Q: The target is a TonB C-terminal domain-containing protein from Psychrobacter.

Target sequence: MTKKLLPLALLFAFMTGCQSLPQREPVIVPPKVMRSVDFTIPSRVSRRVSRGESLDLVLKLYVNKNGTVDKVSIQKSSGNRHLDRNAIIQARKMIFHAATKDSKFIESTVMLPIVYKMLRDDMPH

Starting minibinder: GDVRAFPPLVILILGEDDPDAPPRAFRLFAPDVDAENWEEVLEEARRLADELYEEKKRELENQ

A model of the two together, with the target as the first chain:
């Protein structure tokens, strides 16, 4: 006679447990490199760089939701347009695990600083 | 909030001091970079590149 009320109370208690998992802020996961490339230096550039000298640049990569690079632009030039162009060509070949927002793949931008530091002058070719 | 994309920082060190060794690039795994801090990360990358350069130079000389 009194057993009918107990099952209903148990169902109500179970539902309140699910409400303790709020999603107040979206979970953002930045993109990660899945396949890297070698950012080689053209010999015409390396022959003009002394031992211990460095060149650096910053690329801006536009990564689509499939993890491929749609576009690359220069955020900060190295001062050498051959090096900049070669770095852009290489960056377009990179593959990422795309960024996610609440587990959904999204488009993102990637800032990629690159530092070239010469241990010695390039050898003759 | 807006989504901010954070690239891995790539630090490349090319060439070697040893004239008998072939030139090579070193690739370093970099910390996450964002649009607001990339200038600071670049400066840190330069310091790390300098440190790694001196370390590799010492290693080659000590062999």
């Amino acid at each position: 006679m009194t057993k009918k009320l107990l099952p209903l109370a148990l169902l109500f208690a179970f539902m309140t447990g699910c409400q303790s998992l709020p999603q107040r802020e979206p979970v953002i996961v930045p993109p990660k490199v899945m396949r890297s490339v070698d950012f080689t230096i053209p010999s015409r550039v390396s022959r003009r760089v002394s031992r211990g000298e460095s060149l650096d640049l910053v690329l801006k990569l536009y990564v689509n939701k499939n993890g491929t690079v749609d576009k690359v632009s220069i955020q900060k030039s190295s001062g050498n347009r051959h090096l900049d162009r070669n770095a852009i060509i290489q960056a377009r070949k990179m593959i990422f695990h795309a960024a996610t927002k609440d587990s959904k793949f999204i488009e993102s931008t990637v800032m990629l600083p690159i530092v070239y530091k010469m241990l010695r002058d390039d050898m003759p070719h | 909030g807006d989504v901010r994309a954070f690239p891995p920082l790539v630090i490349l060190i090319l060439g070697e001091d040893d004239p008998d060794a072939p030139p090579r690039a070193f690739r370093l795994f970099a910390p996450d970079v964002d649009a607001e801090n990339w200038e600071e990360v670049l400066e840190e990358a330069r310091r790390l590149a300098d440190e790694l350069y001196e370390e590799k130079k010492r290693e080659l000389e000590n062999q």

A: Every structure and outcome here is predicted, and none comes from measurement.

Q: What does Ala5→Val/Leu9→Ser/Glu16→Met do to the binder?

A: Strand residues Ala5 and Leu9 rest on target Pro31 and Pro113 respectively, while loop residue Glu16 grazes target Leu119 and Arg120. The predicted effect is neutral, so the starting design remains the incumbent. Val5 meets target Thr109 and Val110, Ser9 makes little contact, and Met16 forms a backbone hydrogen bond to target Arg120. Gains and losses may cancel.

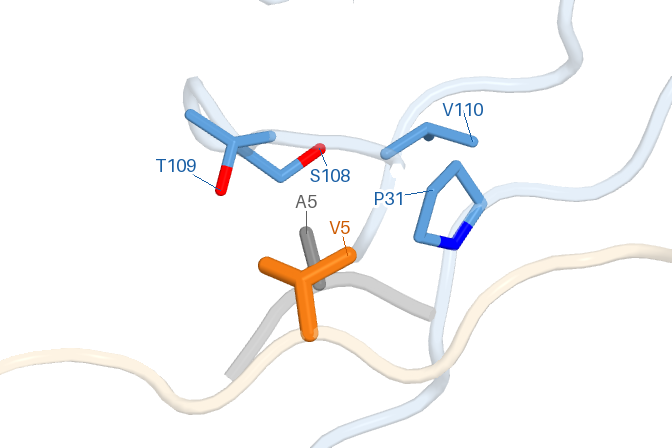
Ala5→Val near target Pro31, Thr109 and Val110, with the old side chain gray, the new one orange and target residues blue. These views use one predicted model apiece and draw its polar contacts as dashes; the text follows the consensus of the predictions, so the two can differ.

Q: What about Asp17→Pro/Leu42→Val/Arg46→Asp?

A: Loop residue Asp17 brushes target Arg120. On the helix, Leu42 lies against target Asp56, Val58 and Lys76, and Arg46 forms a salt bridge with that aspartate. The mutant is a far poorer predicted binder. It has no reliable placement; turning a salt bridge into charge repulsion could contribute.

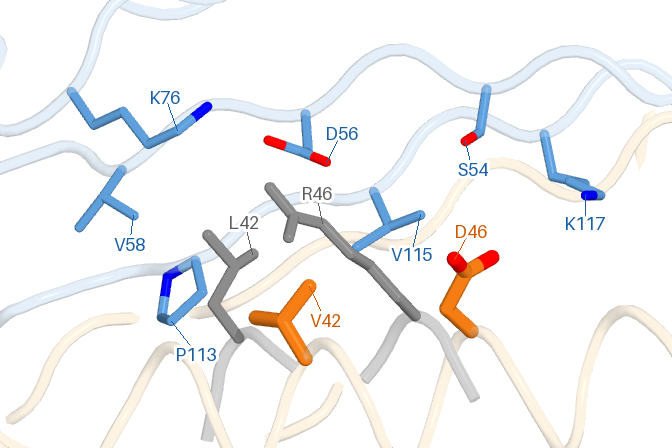
Leu42→Val/Arg46→Asp laid onto the earlier pose, near target Asp56, Val58 and Lys76.

Q: And Leu14→Pro/Pro19→Arg/Arg46→Phe?

A: Leu14, in the second strand, contacts target Ile41 and Tyr116 and pairs with the target backbone. Loop residue Pro19 skims target Arg120, and Arg46 supplies the salt bridge. The combination is computed to be unfavorable. Its pose is uncertain, but proline lacks the amide hydrogen used in strand pairing, and phenylalanine cannot replace a charge.

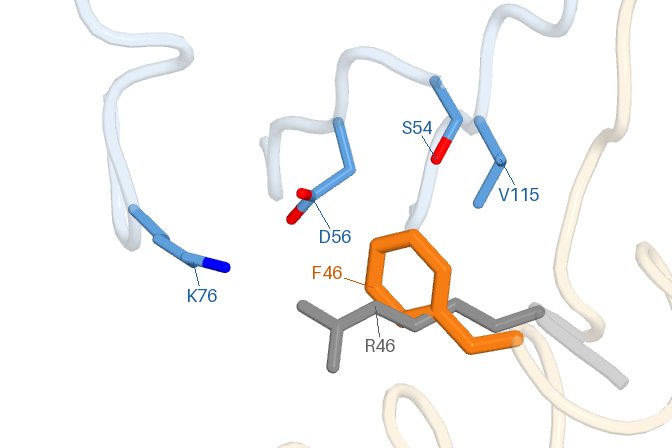
Arg46→Phe near target Asp56 and Lys76.

Q: How does Phe6→Leu fare?

A: Phe6, in the first strand, leans on target Pro30. Predicted binding is essentially unchanged. Leu6 keeps no consistent contact, suggesting that the ring contributes little here.

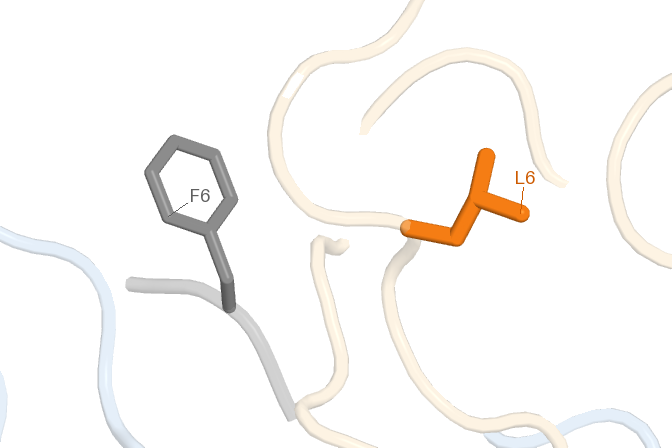
Phe6→Leu, with the old binder laid onto the new pose and no target residue close enough to draw.

Q: What happens with Gly15→Leu/Ala21→Glu?

A: Gly15, in the second strand, grazes target Leu119 and Arg120; loop residue Ala21 has no regular partner. The pair is computed to be neutral. Glu21 stays unengaged, while Leu15 meets target Ile41 and Met118 and pairs with target Lys117 and Leu119. Binder Leu14 makes similar contacts in the incumbent, so these may be replacements rather than additions.

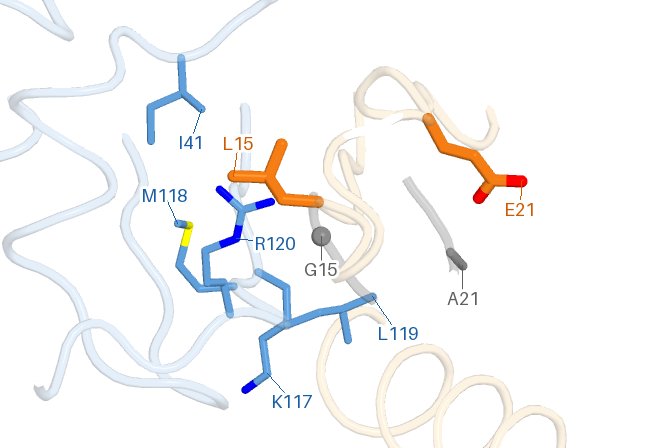
Gly15→Leu/Ala21→Glu with target Ile41, Met118 and Leu119.

Q: And Arg27→Phe/Leu42→Phe/Tyr53→Asp?

A: Arg27, in the third strand, hydrogen-bonds to target Ser36 and Val37. On the helix, Leu42 covers target Val58, and Tyr53 lies across target Gly52, Lys117, Met118 and Leu119. The mutations are predicted to destabilize the complex greatly. No dependable pose emerges, leaving lost hydrogen bonds, crowding and lost aromatic packing as possible causes.

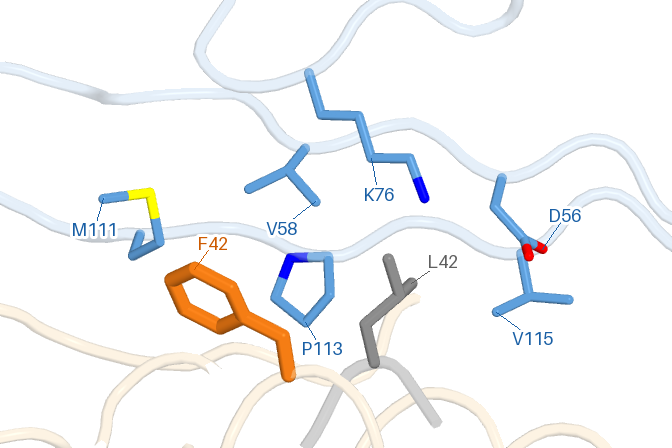
Leu42→Phe near target Asp56, Val58 and Lys76.

Q: What about Tyr53→Trp alone?

A: This replaces the helix's ring beside target Gly52 and Leu119. The predicted effect is negative. The mutant's placement is unclear, but the bulkier indole may not fit where tyrosine does.

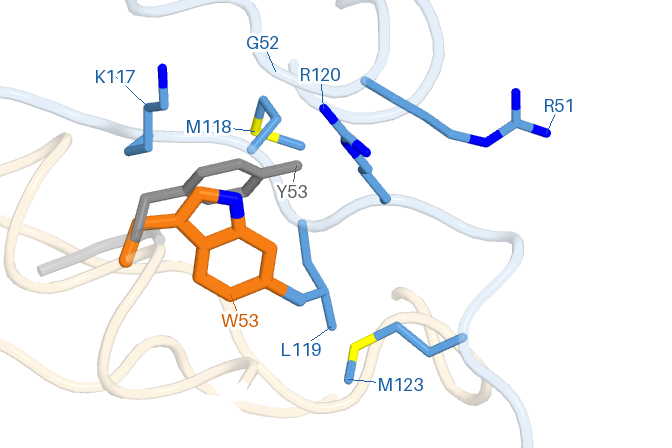
Tyr53→Trp near target Gly52, Lys117, Met118 and Leu119.

Q: How does Asp2→Glu/Pro7→Ile/Leu12→Ile compare?

A: Near the terminus, Asp2 has no lasting contact. Strand residue Pro7 touches target Val110, while Leu12 contacts target Phe39 and Tyr116 and pairs with target Val115 and Lys117. This is a far better predicted binder and becomes the incumbent.

Glu2 forms a salt bridge with target Lys60. Ile7 rests on target Val33 and Val110 and makes a backbone hydrogen bond with target Met111. Ile12 now lies on target Leu119, suggesting that the strand pairing has slid along. Replacing proline with a strand-favoring residue plausibly extends that pairing, though no mutation can be credited separately.

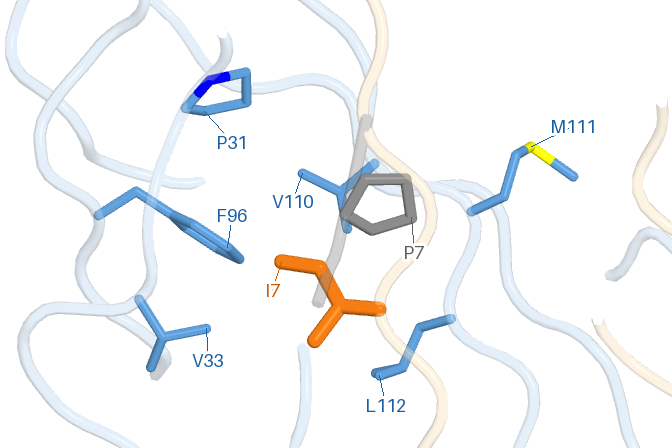
Pro7→Ile near target Val33, Val110 and Met111.

Q: What does Ile7→Arg/Trp38→Phe do?

A: Ile7 holds those contacts, and helix residue Trp38 spans target Val58, Gln75, Lys76 and Met111. The pair is computed to be strongly unfavorable. The binder shifts, Arg7 loses the backbone bond, and Phe38 retains only target Val58. Both a charge on a nonpolar surface and a smaller ring could be responsible.

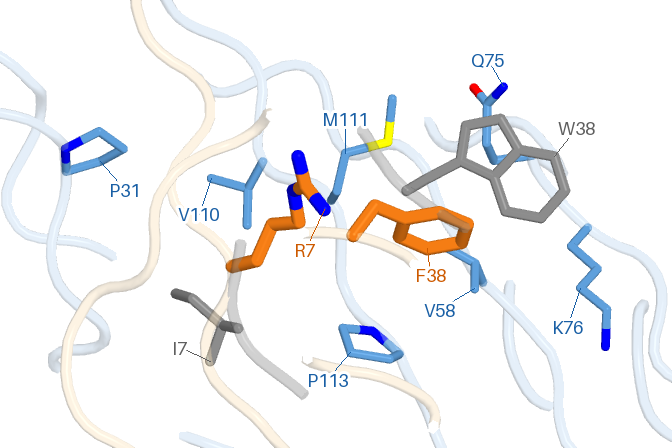
Ile7→Arg/Trp38→Phe with target Val58, Val110 and Met111.

Q: And Val41→Ala?

A: Val41, on the helix, sits against target Pro113. The mutation is predicted to stabilize the complex and is carried forward. Ala41 only brushes that proline, and binder Leu14 gains a backbone hydrogen bond with target Asp121. The smaller, helix-favoring side chain may let the binder settle more comfortably.

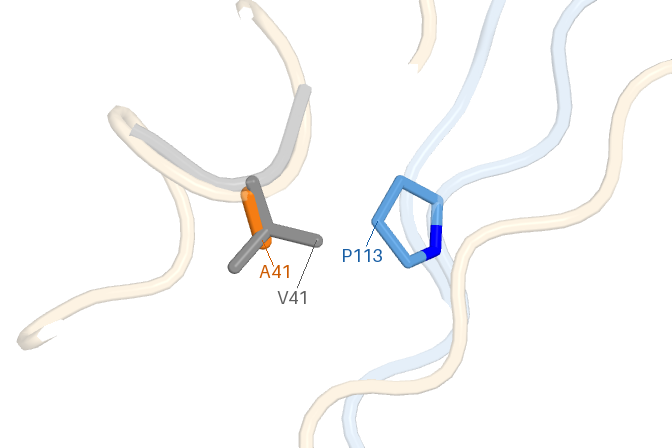
Val41→Ala beside target Pro113.

Q: What about Arg24→Lys/Phe29→Pro/Tyr53→Met?

A: In the third strand, Arg24 forms a salt bridge with target Asp121, and Phe29 contacts target Val33, Ser36 and Met94. Tyr53 still reaches from target Gly52 to Leu119. The predicted effect is strongly negative. Lys24 and Pro29 disengage, and Met53 keeps only target Lys117 and Leu119. Besides these losses, proline may distort the binder's sheet.

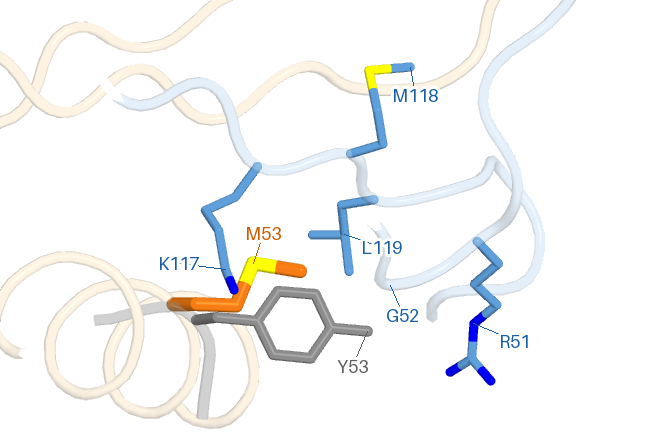
Tyr53→Met near target Gly52, Lys117 and Leu119.

Q: How does Ile12→Asp/Lys56→Met fare?

A: Ile12 rests on target Leu119, which helix residue Lys56 just reaches. The mutant is a much poorer predicted binder. Asp12 gains a salt bridge with target Arg120, and Met56 touches that arginine too, but binder Ile13 loses its backbone bonds to target Leu119 and Arg120. Aspartate suits strands poorly, which may outweigh the new charge pair.

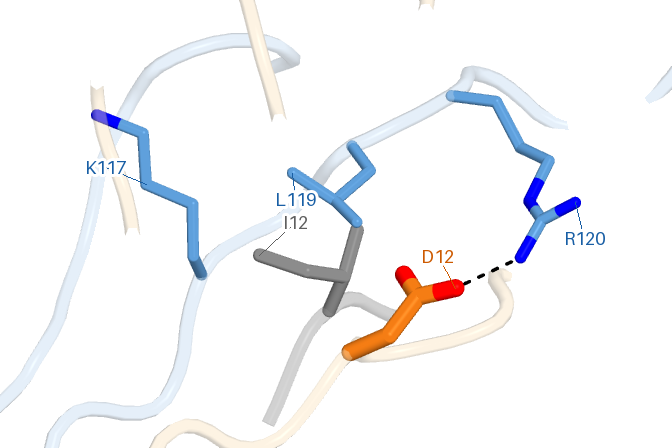
Ile12→Asp near target Leu119 and Arg120.

Q: And Arg27→Val?

A: Arg27 now lies against target Asp38. The computed effect is negligible, and arginine stays. Val27 loses that contact, and backbone bonds to target Arg120 and Asp121 also disappear, suggesting that these peripheral interactions are dispensable.

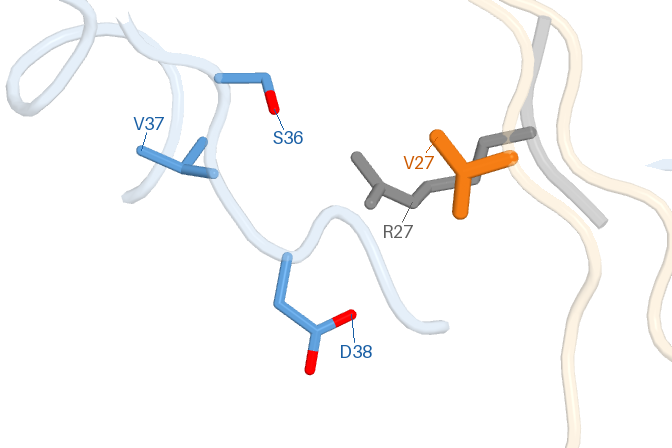
Arg27→Val near target Ser36, Val37 and Asp38.

Q: What happens with Val3→Ser/Pro8→Met/Leu60→His?

A: Val3, in the first strand, nestles against target Ile28, Ile106 and Ser108 and pairs with target Thr109. Pro8, between strands, meets target Pro113; helix residue Leu60 meets target Leu119 and Asp121. The set is predicted to destabilize the complex severely. The binder moves, Ser3 and Met8 make only glancing contact, and His60 has no stable partner. Lost nonpolar packing is a likely cause.

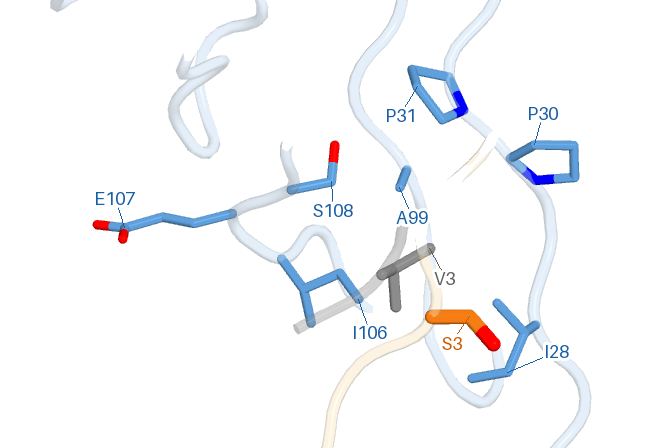
Val3→Ser near target Ile28, Ile106 and Ser108.

Q: What about Leu42→Ile?

A: Leu42 contacts target Asp56, Val58, Lys76 and Pro113 from the helix. The swap is computed to be unfavorable. Ile42 loses target Lys76, although binder Ala45 gains target Pro113. Branching nearer the backbone may suit this helical site less well.

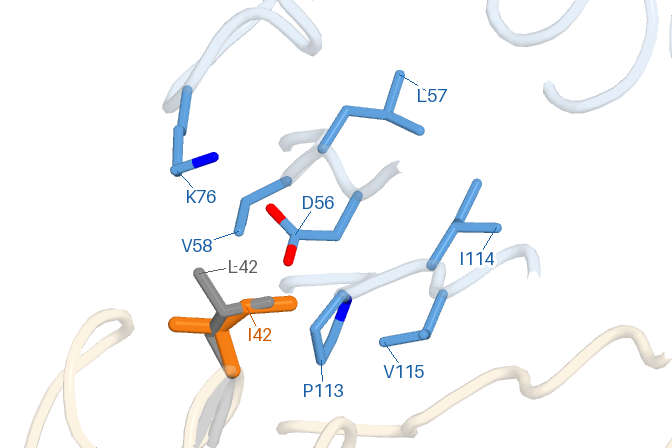
Leu42→Ile among target Asp56, Val58, Lys76 and Pro113.

Q: And Leu9→Ile/Asp32→Asn?

A: Leu9, in the second strand, now contacts target Phe39 and Ile114 and pairs with target Pro113 and Val115. Loop residue Asp32 has no persistent partner. The predicted effect is positive, making this the incumbent. Ile9 keeps those contacts and adds target Leu112, while Asn32 grazes target Pro30. Fuller packing by a strand-favoring residue may explain it, though the mutations are not separated.

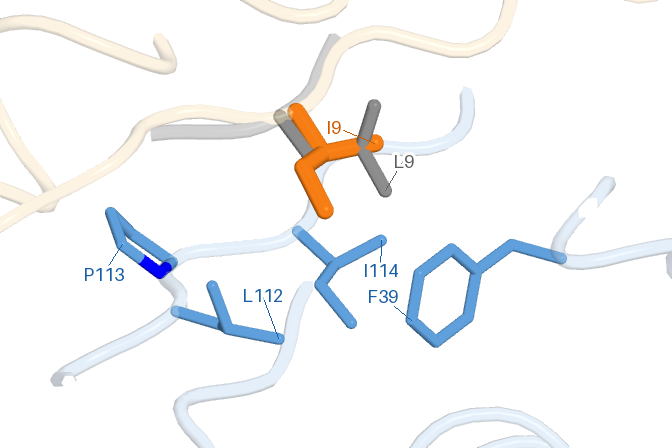
Leu9→Ile near target Phe39, Leu112 and Ile114.

Q: What does Ile11→Thr/Lys56→Gln do?

A: Ile11, in the second strand, rests on target Phe39 and Tyr116 and pairs with target Val115 and Lys117; Lys56 skims target Leu119. The result is a poorer predicted binder. Gln56 sits much as lysine does, while Thr11 keeps the pairing but loses target Phe39. Threonine is probably too small and polar for that aromatic patch.

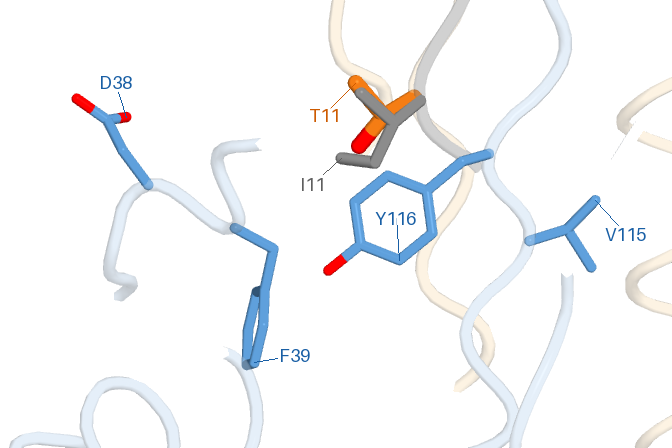
Ile11→Thr near target Phe39 and Tyr116.

Q: Which design is best overall?

A: It carries Asp2→Glu/Pro7→Ile/Leu9→Ile/Leu12→Ile/Asp32→Asn/Val41→Ala and is a far better predicted binder than the start, with a confidently modelled interface.

Its sequence: GEVRAFIPIVIIILGEDDPDAPPRAFRLFAPNVDAENWEEALEEARRLADELYEEKKRELENQ

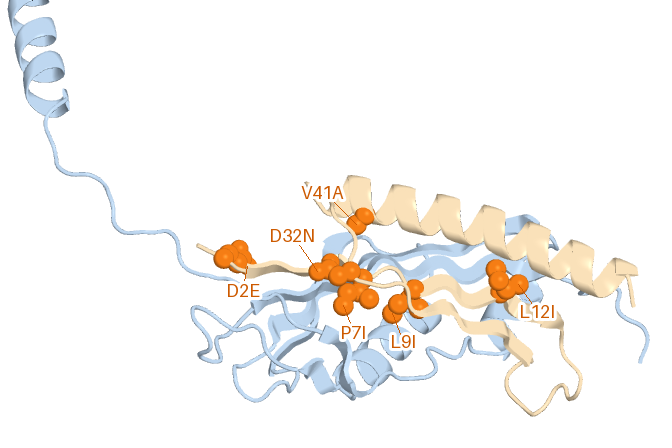
The final complex, with the target pale blue, the binder pale orange and side chains that differ from the start as orange spheres.

Q: What does this target want from a binder?

A: The predictions favor extended backbone pairing along target Thr109 to Leu119, supported by nonpolar, beta-branched side chains. Binder Val3 covers target Ile28 and Ile106, and binder isoleucines at 7, 9, 11 and 13 cover the surface formed by target Val33, Phe39, Tyr116 and Ile41.

On the binder's helix, they favor Trp38 and Leu42 over target Val58, a small residue at 41, and tyrosine at 53. Binder Arg46 and Asp50 complement target Asp56 and Lys117.

They disfavor isoleucine at binder position 42 and tryptophan at 53, however conservative those seem. Combined mutants also argue, less directly, against proline within the strands, polar replacements at binder positions 3, 7, 11 and 12, and trading backbone pairing for a salt bridge.